A binder for this site had to cover a patch of exposed aromatic and aliphatic side chains, mostly on helices, while accommodating the acidic and basic groups around it. Burying a nonpolar surface is generally favorable, but burying a charge without a partner is costly. The target was an RNase H type-1 domain-containing protein from Nitrososphaerota, possibly just one domain of it, and the binder was a 78-residue helical minibinder. All structures here were computed, and every binding outcome is a prediction drawn from those models rather than a measurement.

Target sequence: MEHDIFFDGNVKEYSWSIKTNDKVADQIREHPPAFRSGGKLDIKNNEESRFVALHVGIYWGLGVNIIKNNDVVNVMCDSKIMFEIMTGAEKIDNDIINDKVYFINQLTNLRKLKLNYQLIESKENIATKHLFGEDDTAGRDSKGYV

Starting binder: SEKAEKEFLKLEDRLFALARQLLFEAKTKKKQAEVIKQMKEVMEEVKEVGRKNPELSKMARLVVRFWMLMIDDFLARQ

Folding the sequences together gives this model.
């Protein structure tokens, strides 16, 4: 089976959407209290949150039997730095991100998943829509420039 | 080893099954506590696999940490 996973996040919330054929499973959640307690585990920026969203999205997909061992997962990433980190073109000195990279890679290996990373534009990321509502595309464009 | 990887995946699949019970079937606080207890017992087995198999040690620790956080998050939302 082949799936597309979209994901996004900020310091408060994360979102993921798994599209399989014409079906979509999605979630938006606040980060757990342990990540908002003022300690070292706190999510401090959007990139950390994106890695959480990807990890949780794949793991949830496995847990509810949407994604199965040996499946193909197209990872639809709108962050160039995250795309470079996940494809091995870049490294970062960040414990949260490095643990998530390790976890995702080991999960992929143990479950025989085939992850295809794709760099997309922010306007193509359906998971962002869940974070900010249907009109947040306009607000996101006013907050950040490409 | 391949045998250790199969045991790890079996335990992880059991955690997934218990999580589905927690989210979709456990209707009372008592049943939720029973399912959580079983999940913690499986997490102890995951720790043991990680202790005996160095190549899985870090993954085992991260899986246990993930599930403890998910249980805490579930309880905070009740």
């Amino acid at each position: 089976m082949e799936h597309d996973i979209f994901f996004d996040g900020n310091v408060k919330e994360y979102s993921w959407s798994i599209k399989t054929n014409d079906k979509v499973a999605d979630q938006i959640r606040e980060h757990p209290p342990a990540f908002r307690s003022g300690g070292k585990l706190d999510i401090k920026n959007n990139e950390e949150s994106r890695f959480v969203a990807l990890h949780v999205g794949i793991y949830w997909g496995l847990g509810v039997n949407i994604i199965k061992n040996n499946d193909v997962v197209n990872v639809m990433c709108d962050s160039k730095i995250m795309f470079e980190i996940m494809t091995g073109a870049e490294k970062i000195d960040n414990d949260i991100i490095n643990d998530k990279v390790y976890f995702i890679n080991q999960l992929t290996n143990l479950r025989k998943l085939k992850l295809n990373y794709q760099l997309i534009e922010s306007k193509e990321n359906i998971a962002t829509k869940h974070l900010f509502g249907e009109d947040d595309t306009a607000g996101r464009d006013s907050k950040g420039y490409v | 080893s391949e045998k250790a990887e199969k045991e790890f995946l079996k335990l992880e699949d059991r955690l997934f099954a218990l999580a589905r019970q927690l989210l979709f079937e456990a209707k009372t606080k008592k049943k939720q506590a029973e399912v959580i207890k079983q999940m913690k017992e499986v997490m102890e087995e995951v720790k043991e696999v990680g202790r005996k198999n160095p190549e899985l040690s870090k993954m085992a620790r991260l899986v246990v940490r993930f599930w403890m956080l998910m249980i805490d998050d579930f309880l905070a939302r009740q």

The binder met the target with its first and third helices. Helix 1 ran past target Y59, L62, G63, L110 and R111, while helix 3 reached from target L110 across F103, Y102, D99 and Y59 to P32 and E30. Each candidate was made from, and compared with, the current lead, initially this starting design. Mutations always refer to the binder.

The first candidate combined E12I, W67M and R77N, and its predicted affinity was far lower. Binder E12 and W67 had both packed against and hydrogen-bonded to target Y59, E12 had also paired with target R111, and R77 had bonded to the backbone of target E30. Isoleucine and methionine are poor substitutes for those polar groups, but the complex could not be modelled reliably, and no single mutation could be blamed.

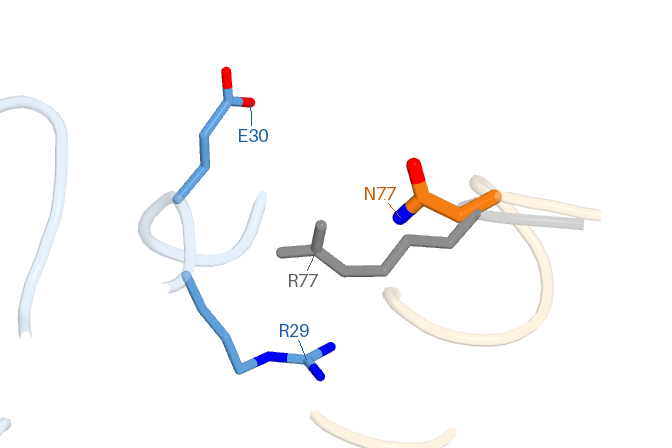
R77N near target R29 and E30, overlaid on the lead's pose, with the old side chain gray, the new one orange and target residues blue. Dashes in these pictures mark polar contacts in a single prediction; the text follows the consensus of the predictions, so the two can differ.

With D13T, R20K and K58L, the binder was expected to be much weaker. In the lead, D13 and K58 formed salt bridges with target R111 and D99, respectively, and R20 hydrogen-bonded to the backbone of target G63. Neutral threonine and leucine cannot form ion pairs, a plausible cause, although the model gave no dependable placement to examine.

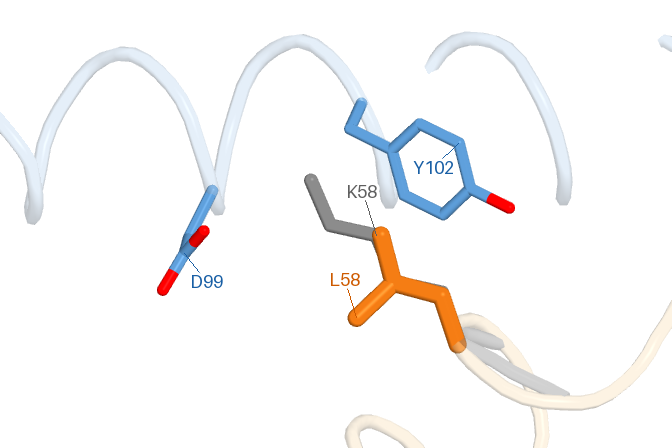
K58L beside target D99 and Y102, overlaid on the lead's pose.

F16Q, F66T and R77H together made the modelled interface deteriorate sharply. Binder F16 had covered target Y59, L62 and G63, whereas glutamine reached only G63. F66 had rested on target H55 and Y59, but threonine merely grazed H55, and H77 held no lasting contact. Stripping the aromatic cover from target Y59 probably cost the most.

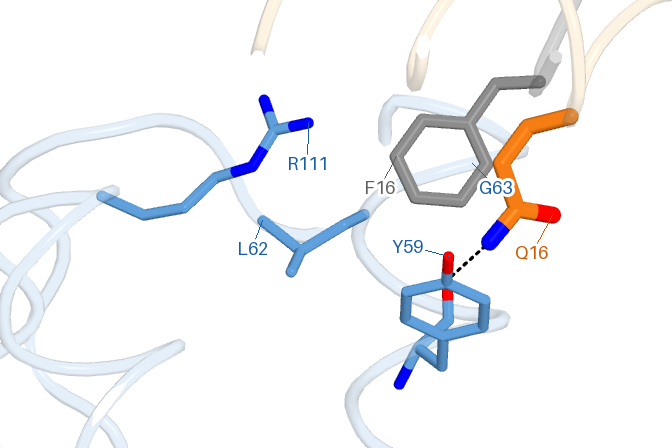
F16Q among target Y59, L62, G63 and R111.

R77D alone was predicted to be tolerated, with about the same affinity. Near the end of helix 3, the arginine's hydrogen bond to the target E30 backbone disappeared, and aspartate found no replacement. That peripheral bond apparently contributed little, and solvent could presumably accommodate either charge. The lead kept R77.

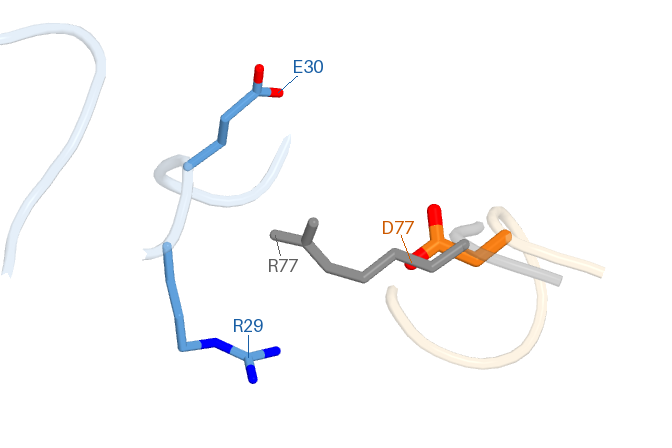
R77D near target R29 and E30.

E12R was predicted to be severely damaging. The glutamate in helix 1 had bridged target Y59 and R111, while the arginine variant had no well-defined binding position. A longer, positively charged side chain would likely crowd this spot and repel target R111.

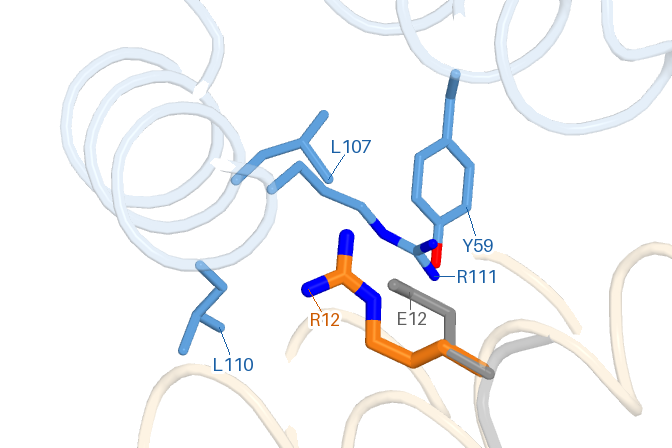
E12R with target Y59, L107, L110 and R111, overlaid on the lead's pose.

The K58R candidate was expected to be a stronger binder, and it became the current lead. Like lysine, the arginine in helix 3 paired with target D99 and lay against target Y102. A flat guanidinium group can suit both a carboxylate and an aromatic ring, but the unchanged contacts did not themselves explain the gain.

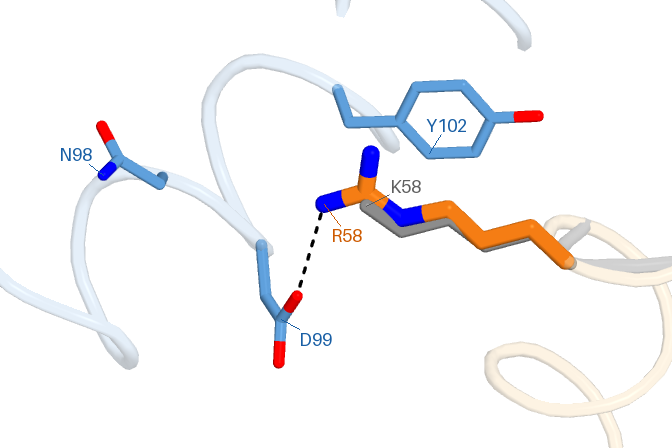
K58R beside target N98, D99 and Y102.

Next came M70F, for which predicted affinity was higher. Methionine at this helix 3 position had made no persistent contact, whereas phenylalanine packed against Y145, in a loop at the target's C terminus. The rigid ring may have filled out the edge of the interface better than a flexible chain. F70 was carried forward.

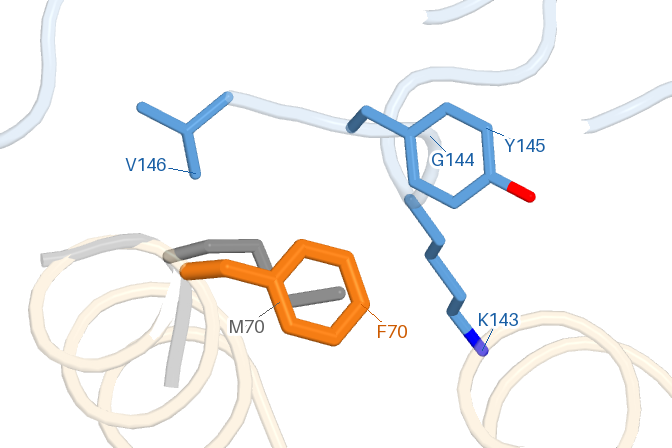
M70F beside target residues K143 to V146.

F70W left predicted affinity essentially unchanged, and the lead kept phenylalanine. Tryptophan lost the steady contact with target Y145 without an evident penalty, which the contacts did not explain. The benefit of an aromatic residue here may therefore have owed more to general bulk or shape than to that particular pairing.

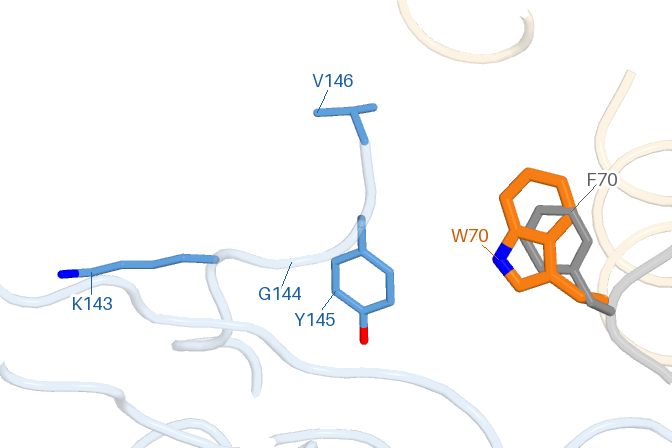
F70W beside target residues K143 to V146.

When F8L, L9D and W67R were introduced together, the modelled interface deteriorated greatly. Binder F8 and L9 had packed on target L110, with L9 also touching R111, and W67 had engaged target Y59 and now Y145 as well. No credible bound arrangement emerged. Putting charges where nonpolar surfaces had met was a likely cause, though the individual effects were unresolved.

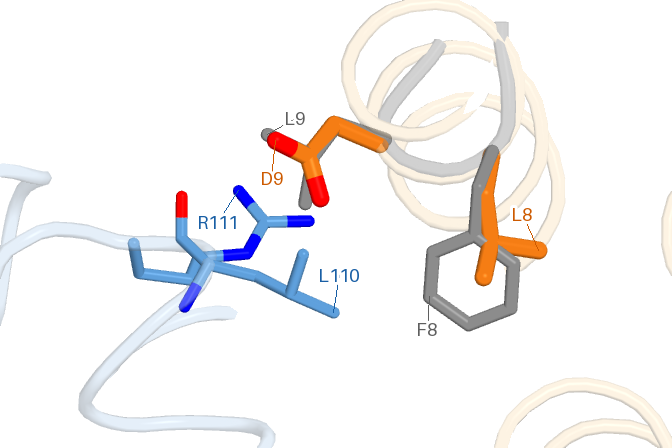
L9D and F8L near target L110 and R111, overlaid on the lead's pose.

E12D was expected to give a far weaker binder. Aspartate retained the hydrogen bond and packing with target Y59 and the salt bridge to target R111. Elsewhere, however, binder F16 lost target L62, and W67 no longer packed on target Y59. With one methylene fewer, the side chain may have reached its partners only by shifting the helices, at the expense of neighboring packing.

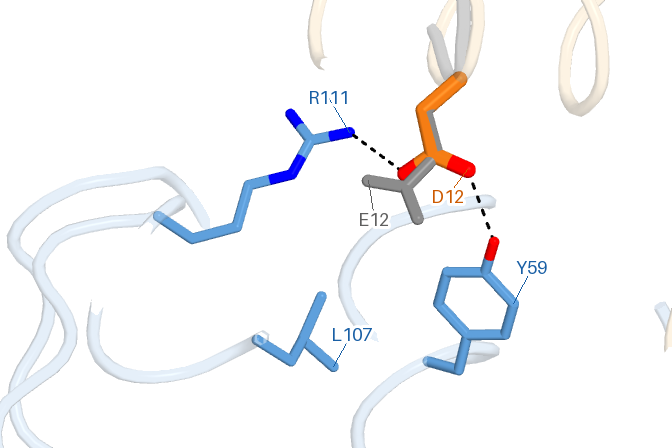
E12D with target Y59, L107 and R111.

The combination of F16P, M59F and R65H was predicted to be highly damaging. Binder M59 had nestled among target F103, Q106, L107 and L110, R65 had paired with target D99, and F16 had covered the patch around target Y59. The variant's placement was too uncertain to assign contacts. Proline could have distorted helix 1, and a rigid ring might have fitted poorly in methionine's place.

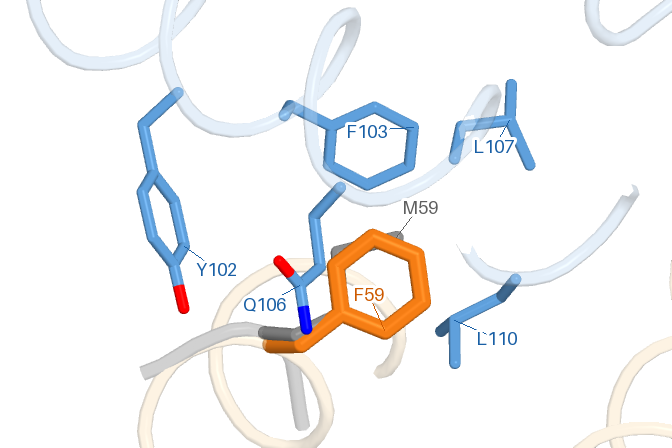
M59F among target Y102, F103, Q106, L107 and L110.

For F70Y, predicted affinity stayed about level. Tyrosine preserved the packing on target Y145 and also touched target V146, but the extra contact brought no clear benefit. Position 70 seemed to accept any of these aromatic side chains, and F70 remained in the lead.

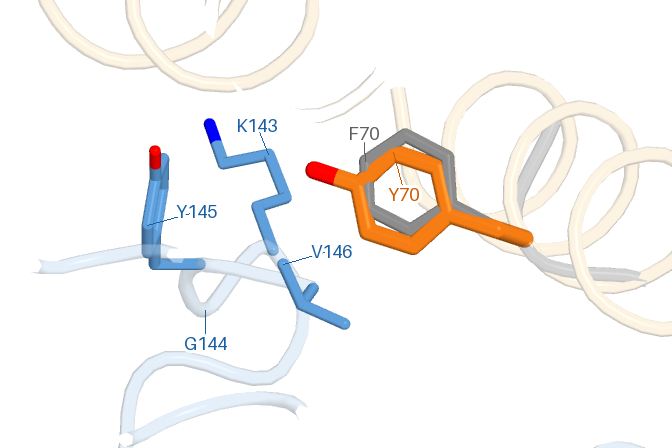
F70Y beside target residues K143 to V146.

Another candidate carried F24W, V63T and R65Q, and the modelled interface improved. In helix 1, W24 reached target V64, where phenylalanine had made no steady contact. In helix 3, T63 only brushed target Y59 and F103, whereas valine had packed on F103, and Q65 traded the salt bridge with target D99 for a glancing contact with target K40. Elsewhere, the backbone of binder M59 gained a hydrogen bond to target Y102, and R77 formed a salt bridge with target E30. The binder may have settled differently, but no one mutation could take the credit. All three entered the current lead.

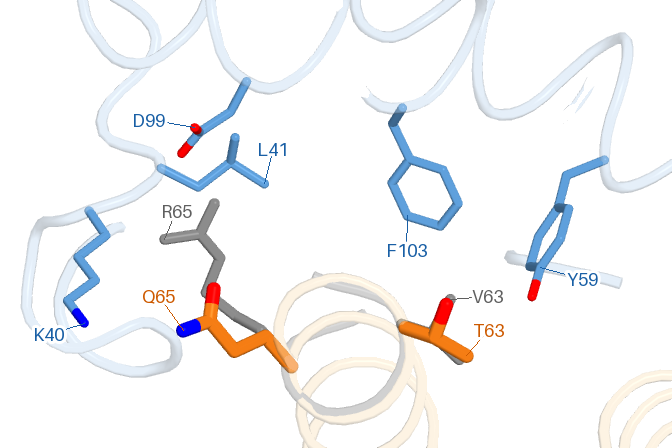
V63T and R65Q with target K40, L41, Y59, D99 and F103.

Predicted affinity was lower with L62A. This binder leucine in helix 3 had packed against target D99, Y102 and F103, and alanine kept only F103. Binder M59 also lost its backbone bond to target Y102 and its packing on F103, while F66 lost target H55. The leucine's bulk probably helped seat the surrounding stretch of helix.

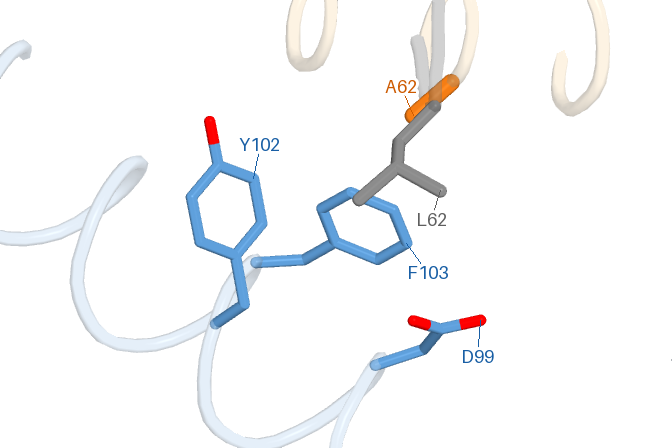
L62A beside target D99, Y102 and F103.

L9G, E12R and F70M were together expected to make a much weaker binder. The lead had used these positions to contact target L110, R111, Y59 and Y145, and the variant could not be placed with confidence. E12R, already very damaging alone in an earlier model, may have been enough. Glycine also removed a packing side chain and tends to loosen helices, while F70M undid an earlier gain.

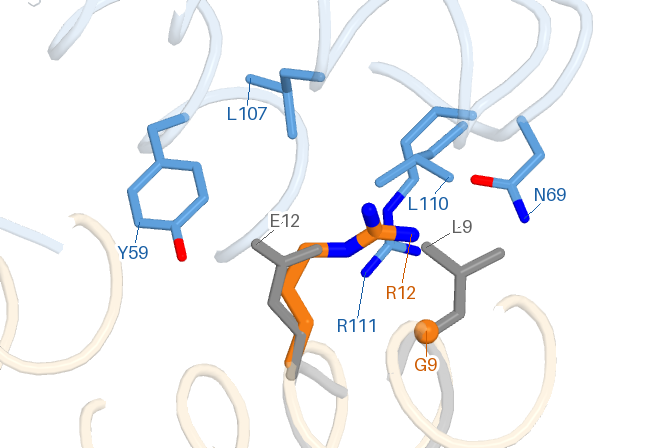
E12R and L9G near target Y59, L107, L110 and R111, overlaid on the lead's pose.

The reversion R58K was predicted to be tolerated, leaving affinity about the same. Lysine again paired with target D99 and packed on target Y102. Arginine's earlier advantage thus did not reappear, suggesting that it was modest or depended on the surrounding residues. The lead retained R58.

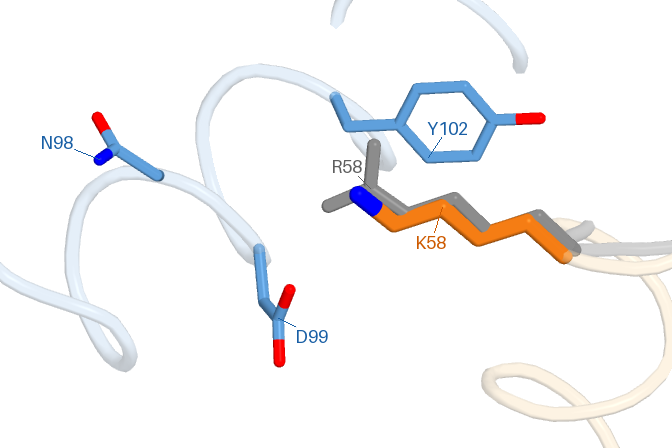
R58K beside target N98, D99 and Y102.

With D13A, predicted affinity was far lower. The aspartate's salt bridge to target R111 vanished, and alanine made no stable contact. The losses spread along both helices: binder F16 left target L62, W24 left target V64, and the M59 backbone lost its bond to target Y102. The ion pair appeared to hold the binder in register, even with E12 still present.

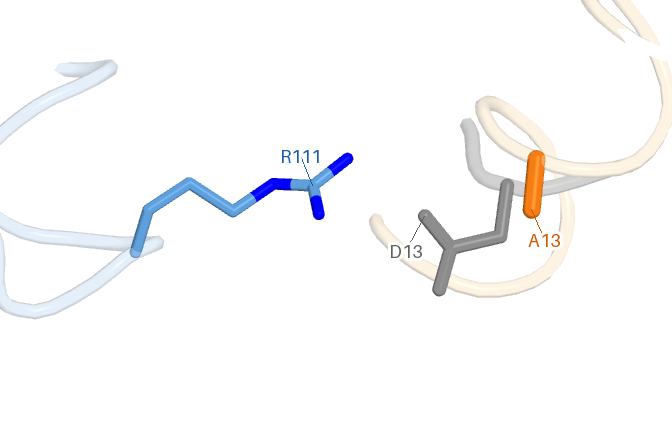
D13A near target R111.

The modelled interface deteriorated badly with E12Q, F16I and R20D. These helix 1 positions had engaged target Y59, R111, L62 and G63, and the variant yielded no trustworthy pose. Isoleucine lacks phenylalanine's broad face, aspartate cannot donate arginine's hydrogen bond, and glutamine removes a charge, so each was a possible contributor.

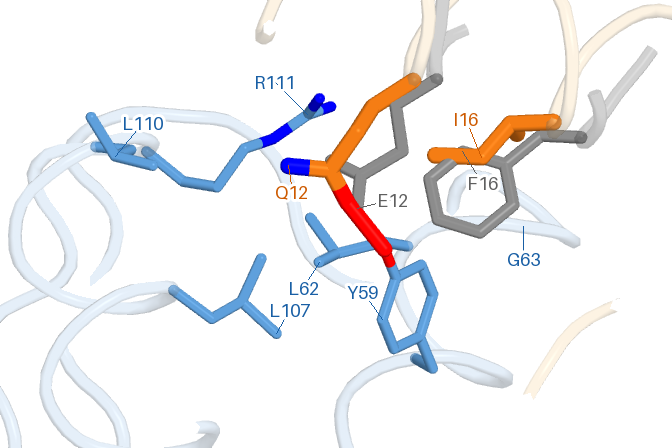
F16I and E12Q near target Y59, L62, G63 and R111.

On its own, E12Q was predicted to be tolerated, with little change in affinity. Glutamine kept the packing and hydrogen bond with target Y59 and replaced the salt bridge to target R111 with a hydrogen bond. Given the aspartate and arginine results, correct length and hydrogen bonding seemed more important here than negative charge. The preceding loss therefore probably involved F16I, R20D or both. The lead kept E12.

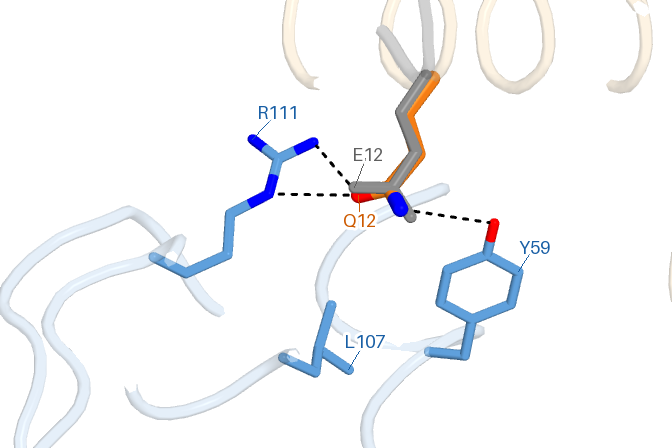
E12Q with target Y59, L107 and R111.

The best design overall carried F24W, K58R, V63T, R65Q and M70F. It was expected to be a far stronger binder than the starting design, and its interface was modelled with confidence.

Final binder: SEKAEKEFLKLEDRLFALARQLLWEAKTKKKQAEVIKQMKEVMEEVKEVGRKNPELSRMARLTVQFWMLFIDDFLARQ

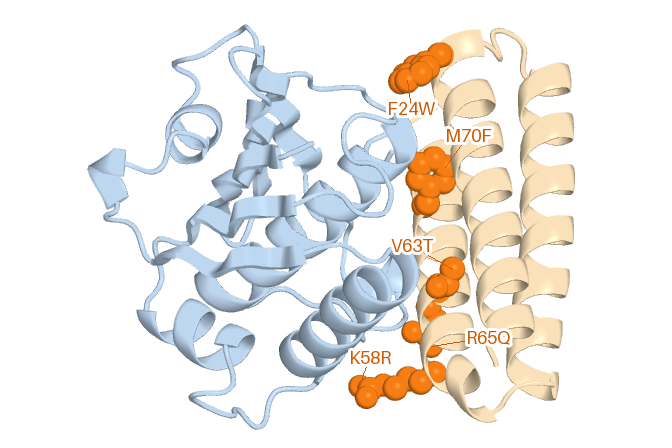
The final complex, with the target pale blue, the binder pale orange and side chains that differ from the start as orange spheres.

The predictions favored a binder that satisfied the polar groups of target Y59 and R111 while covering the nonpolar surface around them. On helix 1, this meant an aspartate at binder position 13 to pair with target R111, and glutamate or glutamine at position 12 to span target Y59 and R111. On helix 3, they favored leucine's bulk at 62 against target Y102 and F103, arginine or lysine at 58 facing target D99, and an aromatic ring at 70 near target Y145.

The best model also placed binder F16, F66 and W67 around target Y59, F8 and L9 on target L110, M59 between target F103 and L110, and R20 by the target G63 backbone. These were altered only in combinations, all predicted to be damaging, so keeping them looked prudent although their individual worth was unknown. W24, T63 and Q65 were likewise supported only as a set, and position 77 appeared permissive in the starting design. The predictions argued against shortening the side chain at 12 or making it positive, trimming 13 or 62 to alanine, and putting charged or small polar residues in place of the nonpolar ones that covered the target's helices.